The binder covers a largely helical face of an acyl carrier protein from Micromonosporaceae, along with the neighbouring loops. This surface mixes small nonpolar side chains with polar groups and several aspartates.

Target sequence: MTLDDELYDDVTTLLANHCAVDPARVGPTTQLFDELGLDSLDLIGMAQALQSKYSVALDNEGIAEIRTVGDVVAFVRRRMSDRVAGAGAGESTVLER

The binder is an antibody Fv, which starts as: VH: EVQLVESGPGLVQPSQSLSITCTVSGFSLEEGSIHWVRQSPGKGLEWLGVIFVTGRIKYNAAFISRLSITKDNSKSQVFFKMNSLQPNDTAVYYCDRSSDDILGMDYWGQGTLVTVSA VL: DVLMTQSPLSLPVSLGDQASISCRSSQTVVSAYGNIYLEWYLQKPGQSPKLLIYKGSNRFYGVPDRFSGSGSGTDFTLKISRVEAEDLGVYYCFQSFHAPYTFGGGTKLEIK

A model of the two together, with the target as the first chain:
């Protein structure tokens, strides 16, 4: 299973368990608001769950751009990449490790 | 330790309502969703509905006209109410947990038998 | 509704035998991404069902490795490589892909 497959599985599980969405309704272009009927609180709740699982930071500007299930996956993937890049750059002073 | 315990009336008269309380421990109702399932000789295991961590509810369409599920997170309790019981509603009723990591019902209560008198 | 059909309905075995239980769904329970929304439960006599396998093939915590789940699409199999006395009871498959979520009719594993 690829990273993308794992992310789609996690997003689908969160939609099912937190937002009462049948997994059968979920695809990469599925519209979160118009098709699945989510509201902004649902999206924030999903983002918080994904932040905790993948140790990524919430970003209001990134969340505002999200429309589809695929957008959620791309957001998390981008944040995971930023976390790795940030960890590699943050090792330079006696106060940091 | 995750535990779920159903508490129900045992015996119900026809056409009356059934109320069952599921009391949970070892996890928060903000962390785990609660499903209701019943088991009867005639129909085996039937999924009745689920209340999600968010408070959203999904009912089996066959029961939606007479079933209500609610919860009180602060009391760690989920409430199951079903109206208009008939003898074929006699079954063992279970409450079950699912979580974000497991799609199935990973912990089950021991069940409570509800008999609807003929 | 998705109909879950198990076979056989009864499976008599001797201890140490291999056992194989089939579950067939009337519609796919596999997502476009290949994620499987099928579970297996064991109900021992006098007990509640207990989760054995989730996502088609993943063993739940504490489940021995003699249990294995396989299959995809609409056809699924639970195998027990060497049946022990503690494995006796009724096995159920369950789909969580299309509401209402549904169980199979059960397969009773019993001693010959």
């Amino acid at each position: 299973m690829t990273l993308d497959d794992e992310l789609y599985d996690d997003v689908t599980t969160l939609l099912a368990n937190h937002c009462a969405v049948d997994p059968a309704r979920v695809g990469p272009t599925t519209q979160l608001f118009d098709e699945l009927g989510l509201d902004s609180l649902d999206l924030i709740g999903m983002a918080q769950a994904l932040q905790s699982k993948y140790s990524v930071a919430l970003d209001n500007e990134g969340i505002a751009e999200i429309r589809t299930v695929g957008d959620v996956v791309a957001f998390v993937r981008r944040r995971m990449s930023d976390r790795v890049a940030g960890a590699g750059a943050g090792e330079s002073t006696v106060l940091e490790r | 330790e995750v535990q779920l315990v159903e508490s129900g009336p045992g015996l119900v008269q026809p056409s009356q309502s059934l109320s069952i309380t599921c009391t949970v421990s070892g996890f928060s109702l903000e962390e785990g969703s609660i499903h209701w399932v019943r088991q009867s000789p005639g129909k085996g295991l039937e999924w009745l509905g689920v209340i999600f961590v968010t408070g959203r509810i999904k009912y089996n369409a066959a029961f939606i006209s007479r079933l209500s599920i609610t919860k009180d997170n602060s009391k760690s309790q989920v409430f199951f109410k079903m109206n208009s019981l008939q003898p074929n509603d006699t079954a063992v009723y279970y409450c079950d947990r699912s979580s974000d990591d497991i799609l199935g019902m990973d912990y089950w209560g021991q069940g409570t038998l509800v008999t609807v008198s003929a | 509704d998705v109909l879950m059909t198990q076979s056989p309905l009864s499976l008599p075995v001797s201890l140490g035998d291999q056992a194989s239980i089939s579950c067939r769904s009337s519609q796919t329970v596999v997502s476009a991404y290949g994620n499987i929304y099928l579970e297996w439960y064991l109900q021992k006599p006098g007990q509640s069902p207990k989760l054995l396998i989730y996502k088609g093939s993943n063993r739940f915590y504490g489940v021995p490795d003699r249990f294995s789940g396989s299959g995809s699409g609409t056809d699924f199999t639970l195998k027990i490589s060497r049946v022990e006395a503690e494995d006796l009871g009724v096995y159920y498959c369950f789909q969580s892909f299309h509401a209402p979520y549904t169980f199979g009719g059960g397969t009773k594993l019993e001693i010959k």

Binder residues carry HC or LC for the heavy or light chain, and residues without a prefix belong to the target. Numbering is sequential along each chain and follows no antibody scheme. Each trial alters the template, meaning the best design so far. All structures and binding effects here are computed, and none is measured.

## Trial 1: HC R56→G

The model says HC R56→G weakens the interface. In CDR-H2, the arginine lies against target C19 and A20 and forms a salt bridge with D42. Glycine has no side chain for either job, a likely cause of the loss, although the variant cannot be placed reliably on the target.

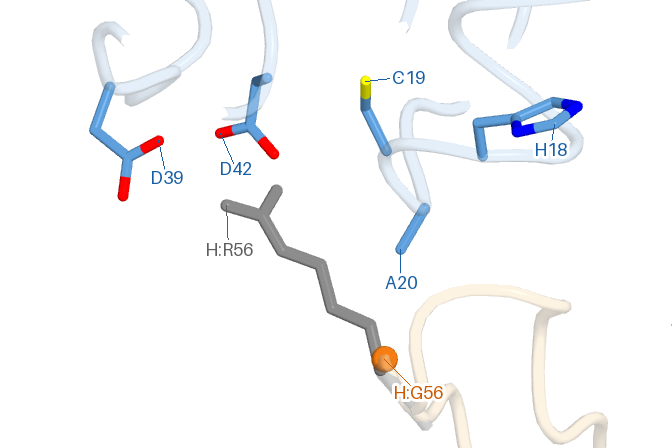
HC R56→G is laid onto the template's pose, with the old side chain gray, the new residue orange and target residues, including C19, A20 and D42, blue. Throughout, dashed lines are the polar contacts of just the one model drawn; the text counts only contacts that most of the models share.

## Trial 2: HC S98→F and HC D100→H

For HC S98→F with HC D100→H, the predicted verdict is a loss. In CDR-H3, the serine grazes target N17, while the aspartate hydrogen-bonds to H18. Two rings may crowd this polar spot, but their placement is uncertain and their effects cannot be separated.

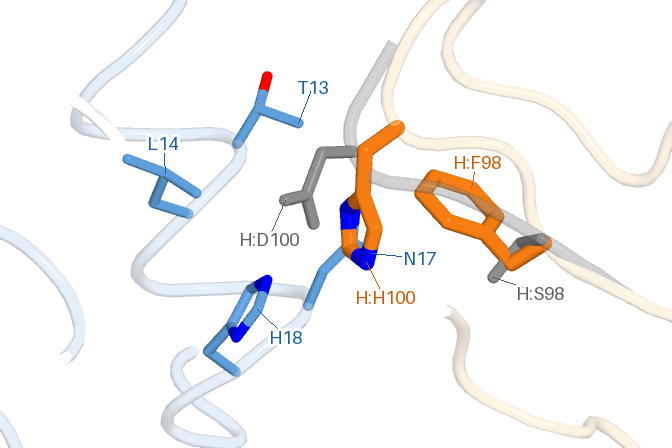
HC S98→F and HC D100→H are overlaid on the template's pose near target N17 and H18.

## Trial 3: HC D100→T and LC F97→L

With HC D100→T and LC F97→L, the binder is expected to bind less avidly than the template. Threonine removes the carboxylate that bonds to target H18, and leucine removes the CDR-L3 ring resting on P23 and A24. Either could matter, and no dependable structure shows what replaces those contacts.

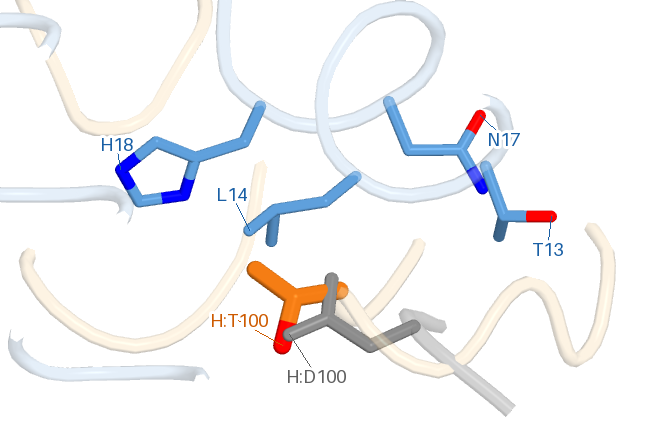
HC D100→T is shown with target T13, L14, N17 and H18.

## Trial 4: HC R56→Q

HC R56→Q is computed to be roughly inconsequential, and the template stays. Glutamine cannot form the salt bridge to target D42, so the charge appears dispensable here. Its fairly long, polar side chain might preserve some contact near C19 and A20, though the pose is too uncertain to tell.

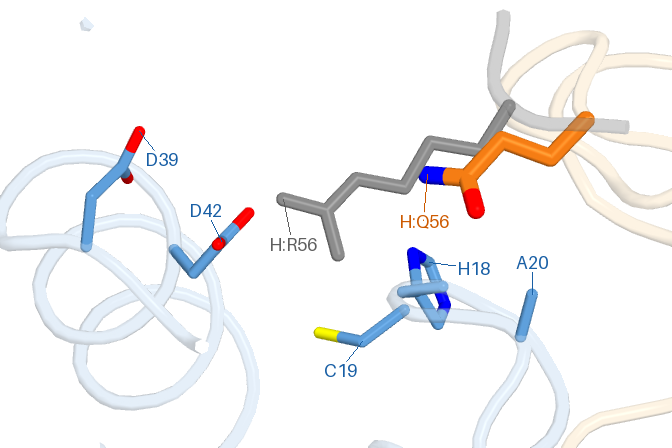
HC R56→Q is shown with target C19, A20 and D42.

## Trial 5: HC R56→G and HC L103→D

Applying HC R56→G and HC L103→D yields a looser predicted binder. The CDR-H3 leucine touches target T13, and aspartate would put a charge at that nonpolar contact. The new geometry is unresolved, however, and since the glycine is unfavorable alone, the aspartate's share is unknown.

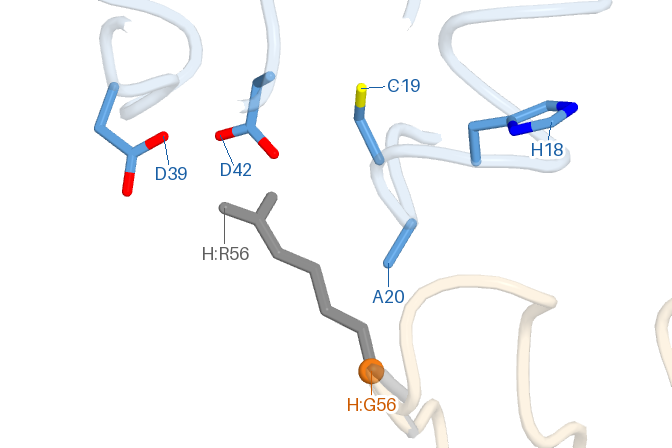
HC R56→G is overlaid on the template's pose beside target C19, A20 and D42.

## Trial 6: HC R56→F

Against the template, HC R56→F is predicted to make a poorer binder. Phenylalanine offers bulk for target C19 and A20 but no polar tip for D42. With no trustworthy pose, we can only infer that size alone does not replace arginine.

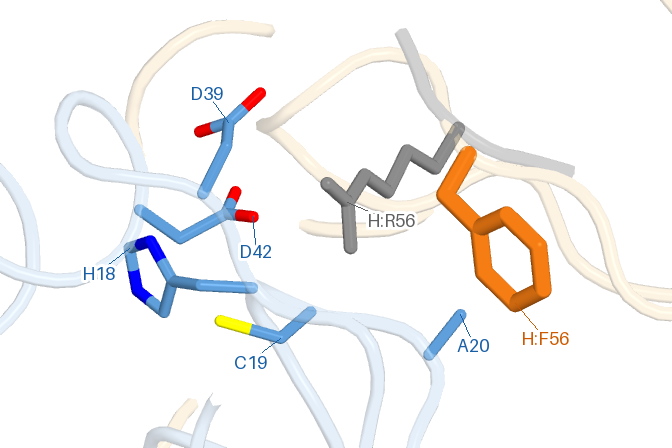
HC R56→F is laid onto the template's pose near target C19, A20 and D42.

## Trial 7: HC R56→S

According to the model, HC R56→S weakens the interface. Serine is polar but probably too short to cover the arginine's span from target A20 to D42; its own contacts are undetermined. Read alongside glycine, glutamine and phenylalanine, it suggests that this position needs both reach and polarity.

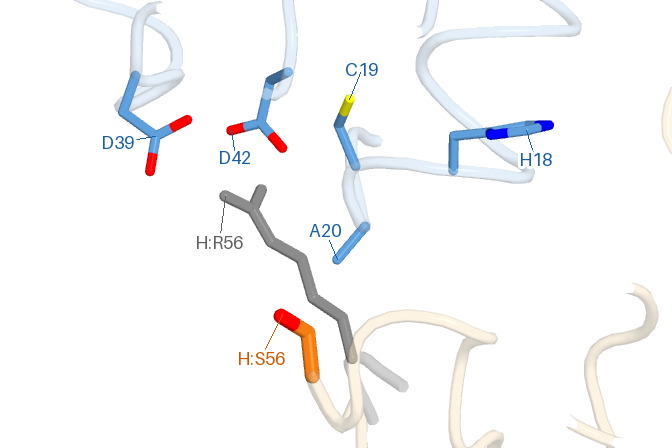
HC R56→S appears with target C19, A20 and D42.

## Trial 8: LC Y33→E

The computed verdict on LC Y33→E is a loss. This CDR-L1 tyrosine rests against target Y8 and P28, whose rings are natural partners for an aromatic side chain. Glutamate gives up that surface and may be repelled by nearby aspartates, though its position cannot be established.

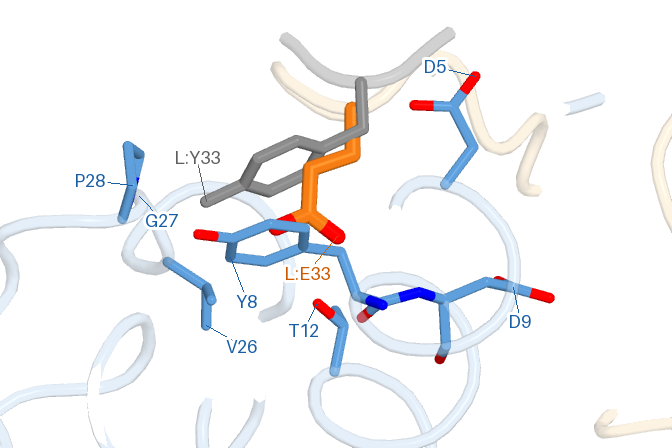
LC Y33→E is overlaid on the template's pose among target D5, Y8, D9 and P28.

## Trial 9: HC V53→K and LC Y33→F

A binder carrying HC V53→K and LC Y33→F is expected to hold the target less tightly than the template. Lysine puts a long, charged chain where the CDR-H2 valine meets target H18. Phenylalanine keeps a ring for Y8 and P28 but drops the hydroxyl. The first change is chemically harsher, yet without a reliable pose or separate tests, neither can take the blame.

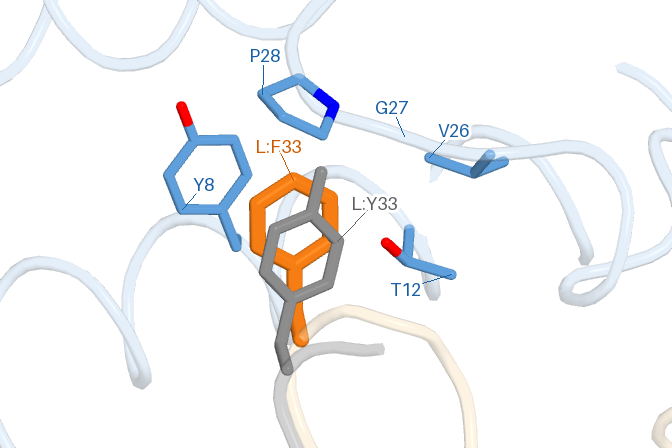
LC Y33→F is laid onto the template's pose beside target Y8 and P28.

## Trial 10: HC S99→Y and LC Y33→L

The pairing of HC S99→Y and LC Y33→L is modelled as detrimental. HC S99 bonds to target N17 through its backbone, which a bulky tyrosine might displace. Leucine, meanwhile, lacks the flat face that meets Y8 and P28. Both explanations are tentative because the variant's binding geometry is unclear.

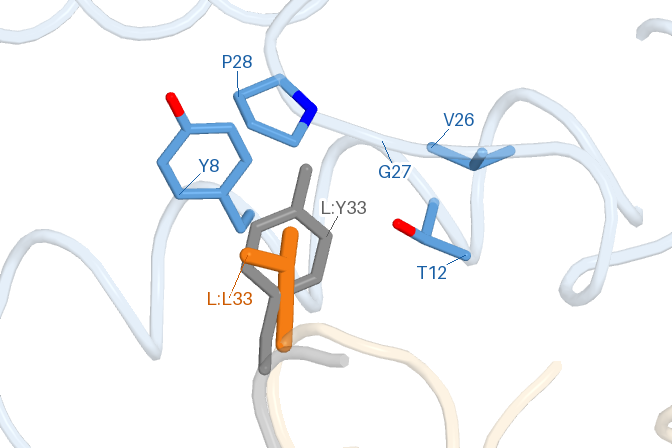
LC Y33→L is overlaid on the template's pose near target Y8 and P28.

## Trial 11: LC H98→Q

LC H98→Q yields a tighter predicted binder, which becomes the template. The CDR-L3 histidine only brushes target A24, whereas glutamine settles against it. Elsewhere, LC Y37 gains contact with T12. The flexible amide may fit this edge better than a rigid ring, letting the light chain sit more snugly.

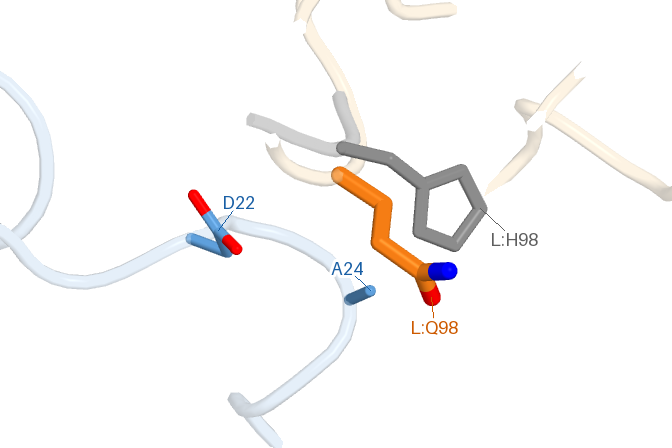
LC H98→Q is shown with target D22 and A24.

## Trial 12: HC F52→Y

Against the template, HC F52→Y is predicted to make a better binder, and it is carried forward. In CDR-H2, both rings lie against target A16, N17 and A20. The hydroxyl may suit the partly polar surroundings, but the unchanged contacts do not explain the gain.

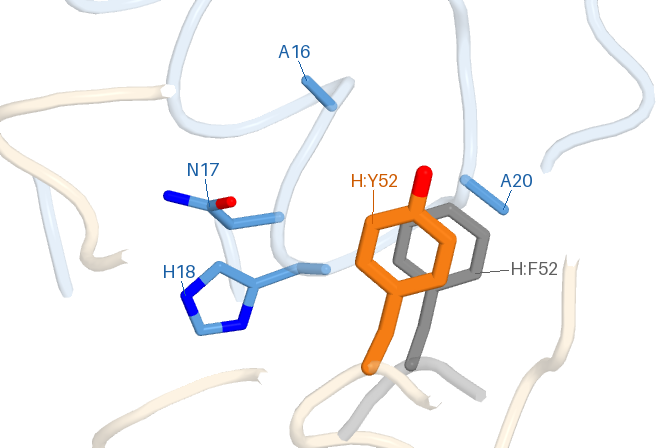
HC F52→Y is shown with target A16, N17, H18 and A20.

## Trial 13: HC Y52→T and HC S99→T

The model says HC Y52→T with HC S99→T strengthens the interface, and both enter the template. HC T52 gives up target A16 but keeps N17 and A20, and it now touches H18 and hydrogen-bonds to its backbone. HC T99 loses the serine's backbone bond to N17 and only skims T13 and N17.

Around them, HC S33 gains bonds to the backbone and side chain of N17, and HC V53 comes against that residue. HC R56 loses its packing with A20, as does LC K55 with D9. Trading the ring for a small hydroxyl-bearing residue plausibly lets CDR-H2 fit closer, but the credit belongs to the pair.

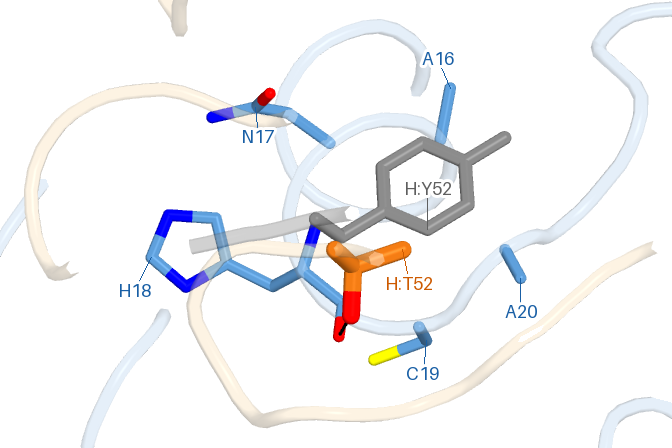
HC Y52→T appears with target A16, N17, H18 and A20.

## Trial 14: HC S98→T

For HC S98→T, the predicted verdict is a gain, and the template takes it up. Where serine scarcely reaches target N17, threonine hydrogen-bonds to it, and the backbone bond from HC T99 returns. In exchange, N17 loses its side-chain bonds with HC S33 and HC D100 and its packing with HC V53. Threonine's branching restricts its motion and may aim the hydroxyl better, so bond geometry could matter more than bond number.

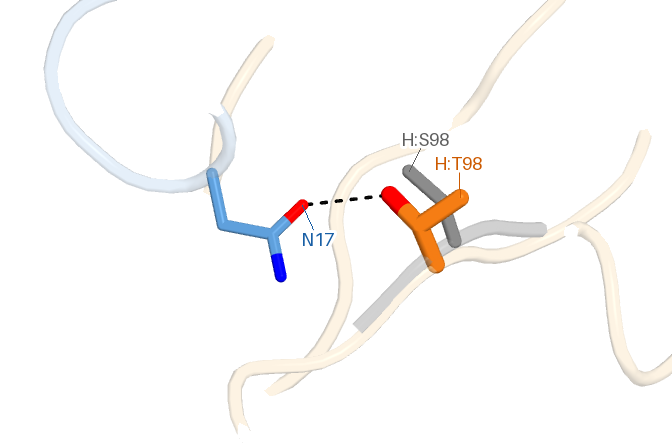
HC S98→T is shown with target N17.

## Trial 15: LC F97→Y

With LC F97→Y, the binder is expected to bind about as avidly as the template, which is retained. Either ring lies on target P23 and A24, and the backbone bond to A24 persists. HC S33 regains a bond to N17 without evident benefit. The added hydroxyl seems tolerated but has no apparent job.

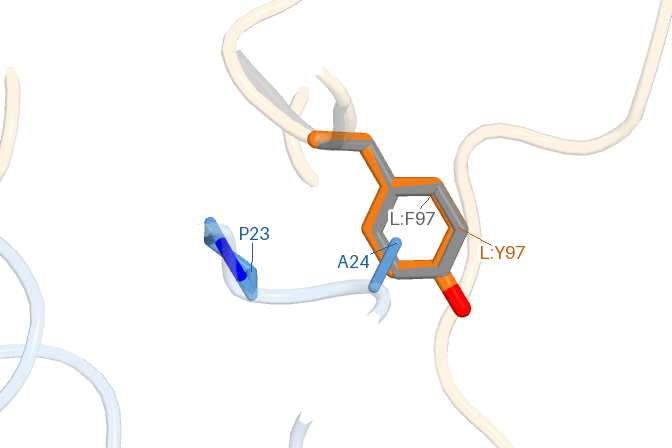
LC F97→Y is shown with target P23 and A24.

## Trial 16: HC T52→I and LC Y37→F

HC T52→I with LC Y37→F is computed to be strongly detrimental, so the template stays. Isoleucine keeps the threonine's neighbours and adds target C19, but has no hydroxyl for the H18 backbone. The CDR-L1 phenylalanine still meets T12 and P23.

Hydrogen bonds also vanish from HC V53 and HC T98 to N17, and from HC R56 to the G37 backbone, while HC D100 gains one to N17. A disturbed polar network is a plausible cause, although neither substitution is tested alone.

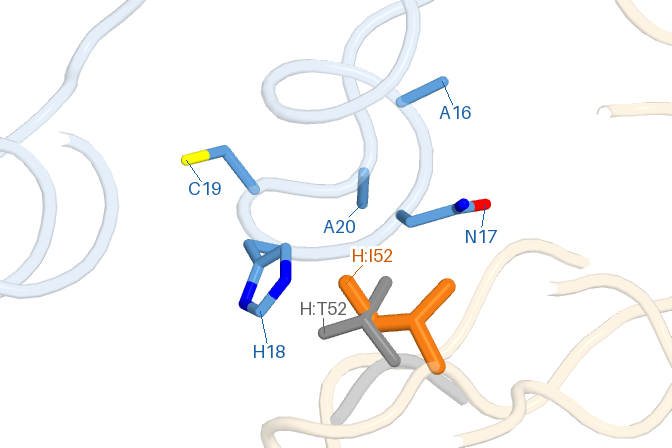
HC T52→I appears with target N17, H18, C19 and A20.

## The resulting design

The best design is that of trial 14, predicted to bind far better than the start. Its net substitutions are HC F52→T, HC S98→T, HC S99→T and LC H98→Q.

Final sequence: VH: EVQLVESGPGLVQPSQSLSITCTVSGFSLEEGSIHWVRQSPGKGLEWLGVITVTGRIKYNAAFISRLSITKDNSKSQVFFKMNSLQPNDTAVYYCDRTTDDILGMDYWGQGTLVTVSA VL: DVLMTQSPLSLPVSLGDQASISCRSSQTVVSAYGNIYLEWYLQKPGQSPKLLIYKGSNRFYGVPDRFSGSGSGTDFTLKISRVEAEDLGVYYCFQSFQAPYTFGGGTKLEIK

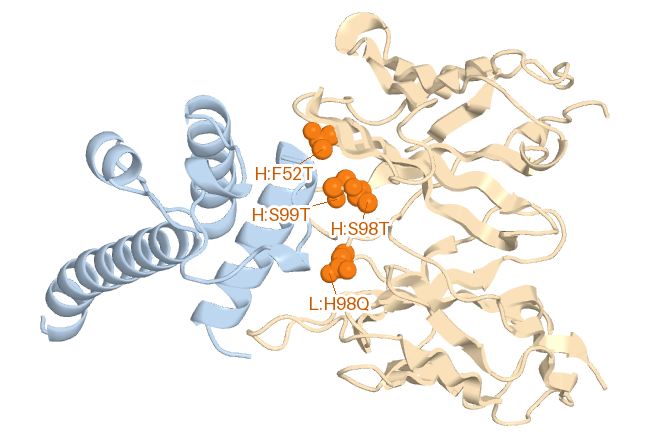
The whole final complex shows the target in pale blue, the binder in pale orange and the side chains that differ from the start as orange spheres.

On this target, the predictions favor compact hydrogen-bonding residues around N17 and H18. HC S33, HC T52 and HC T54 engage the target's backbone there, HC T98 and HC D100 engage its side chains, and HC V53 and HC T99 bond through their own backbones. Nearby, HC 56 does best with a long polar side chain, either arginine or glutamine.

Around this centre, the favored design pairs positive charges with aspartates: HC R56 with D42, HC K58 with D22 and LC K55 with D9. It keeps aromatic rings against the prolines, with LC Y33 on Y8 and P28 and phenylalanine or tyrosine at LC 97 on P23 and A24. Glutamine at LC 98 adds contact with A24.

The predictions argue against short or purely hydrophobic residues at HC 56 and against glutamate at LC 33. More tentatively, since the evidence comes from paired substitutions, they discourage bulky rings at HC 98 and HC 99, replacing HC D100, and trading the hydroxyls of HC T52 and LC Y37 for nonpolar contact alone.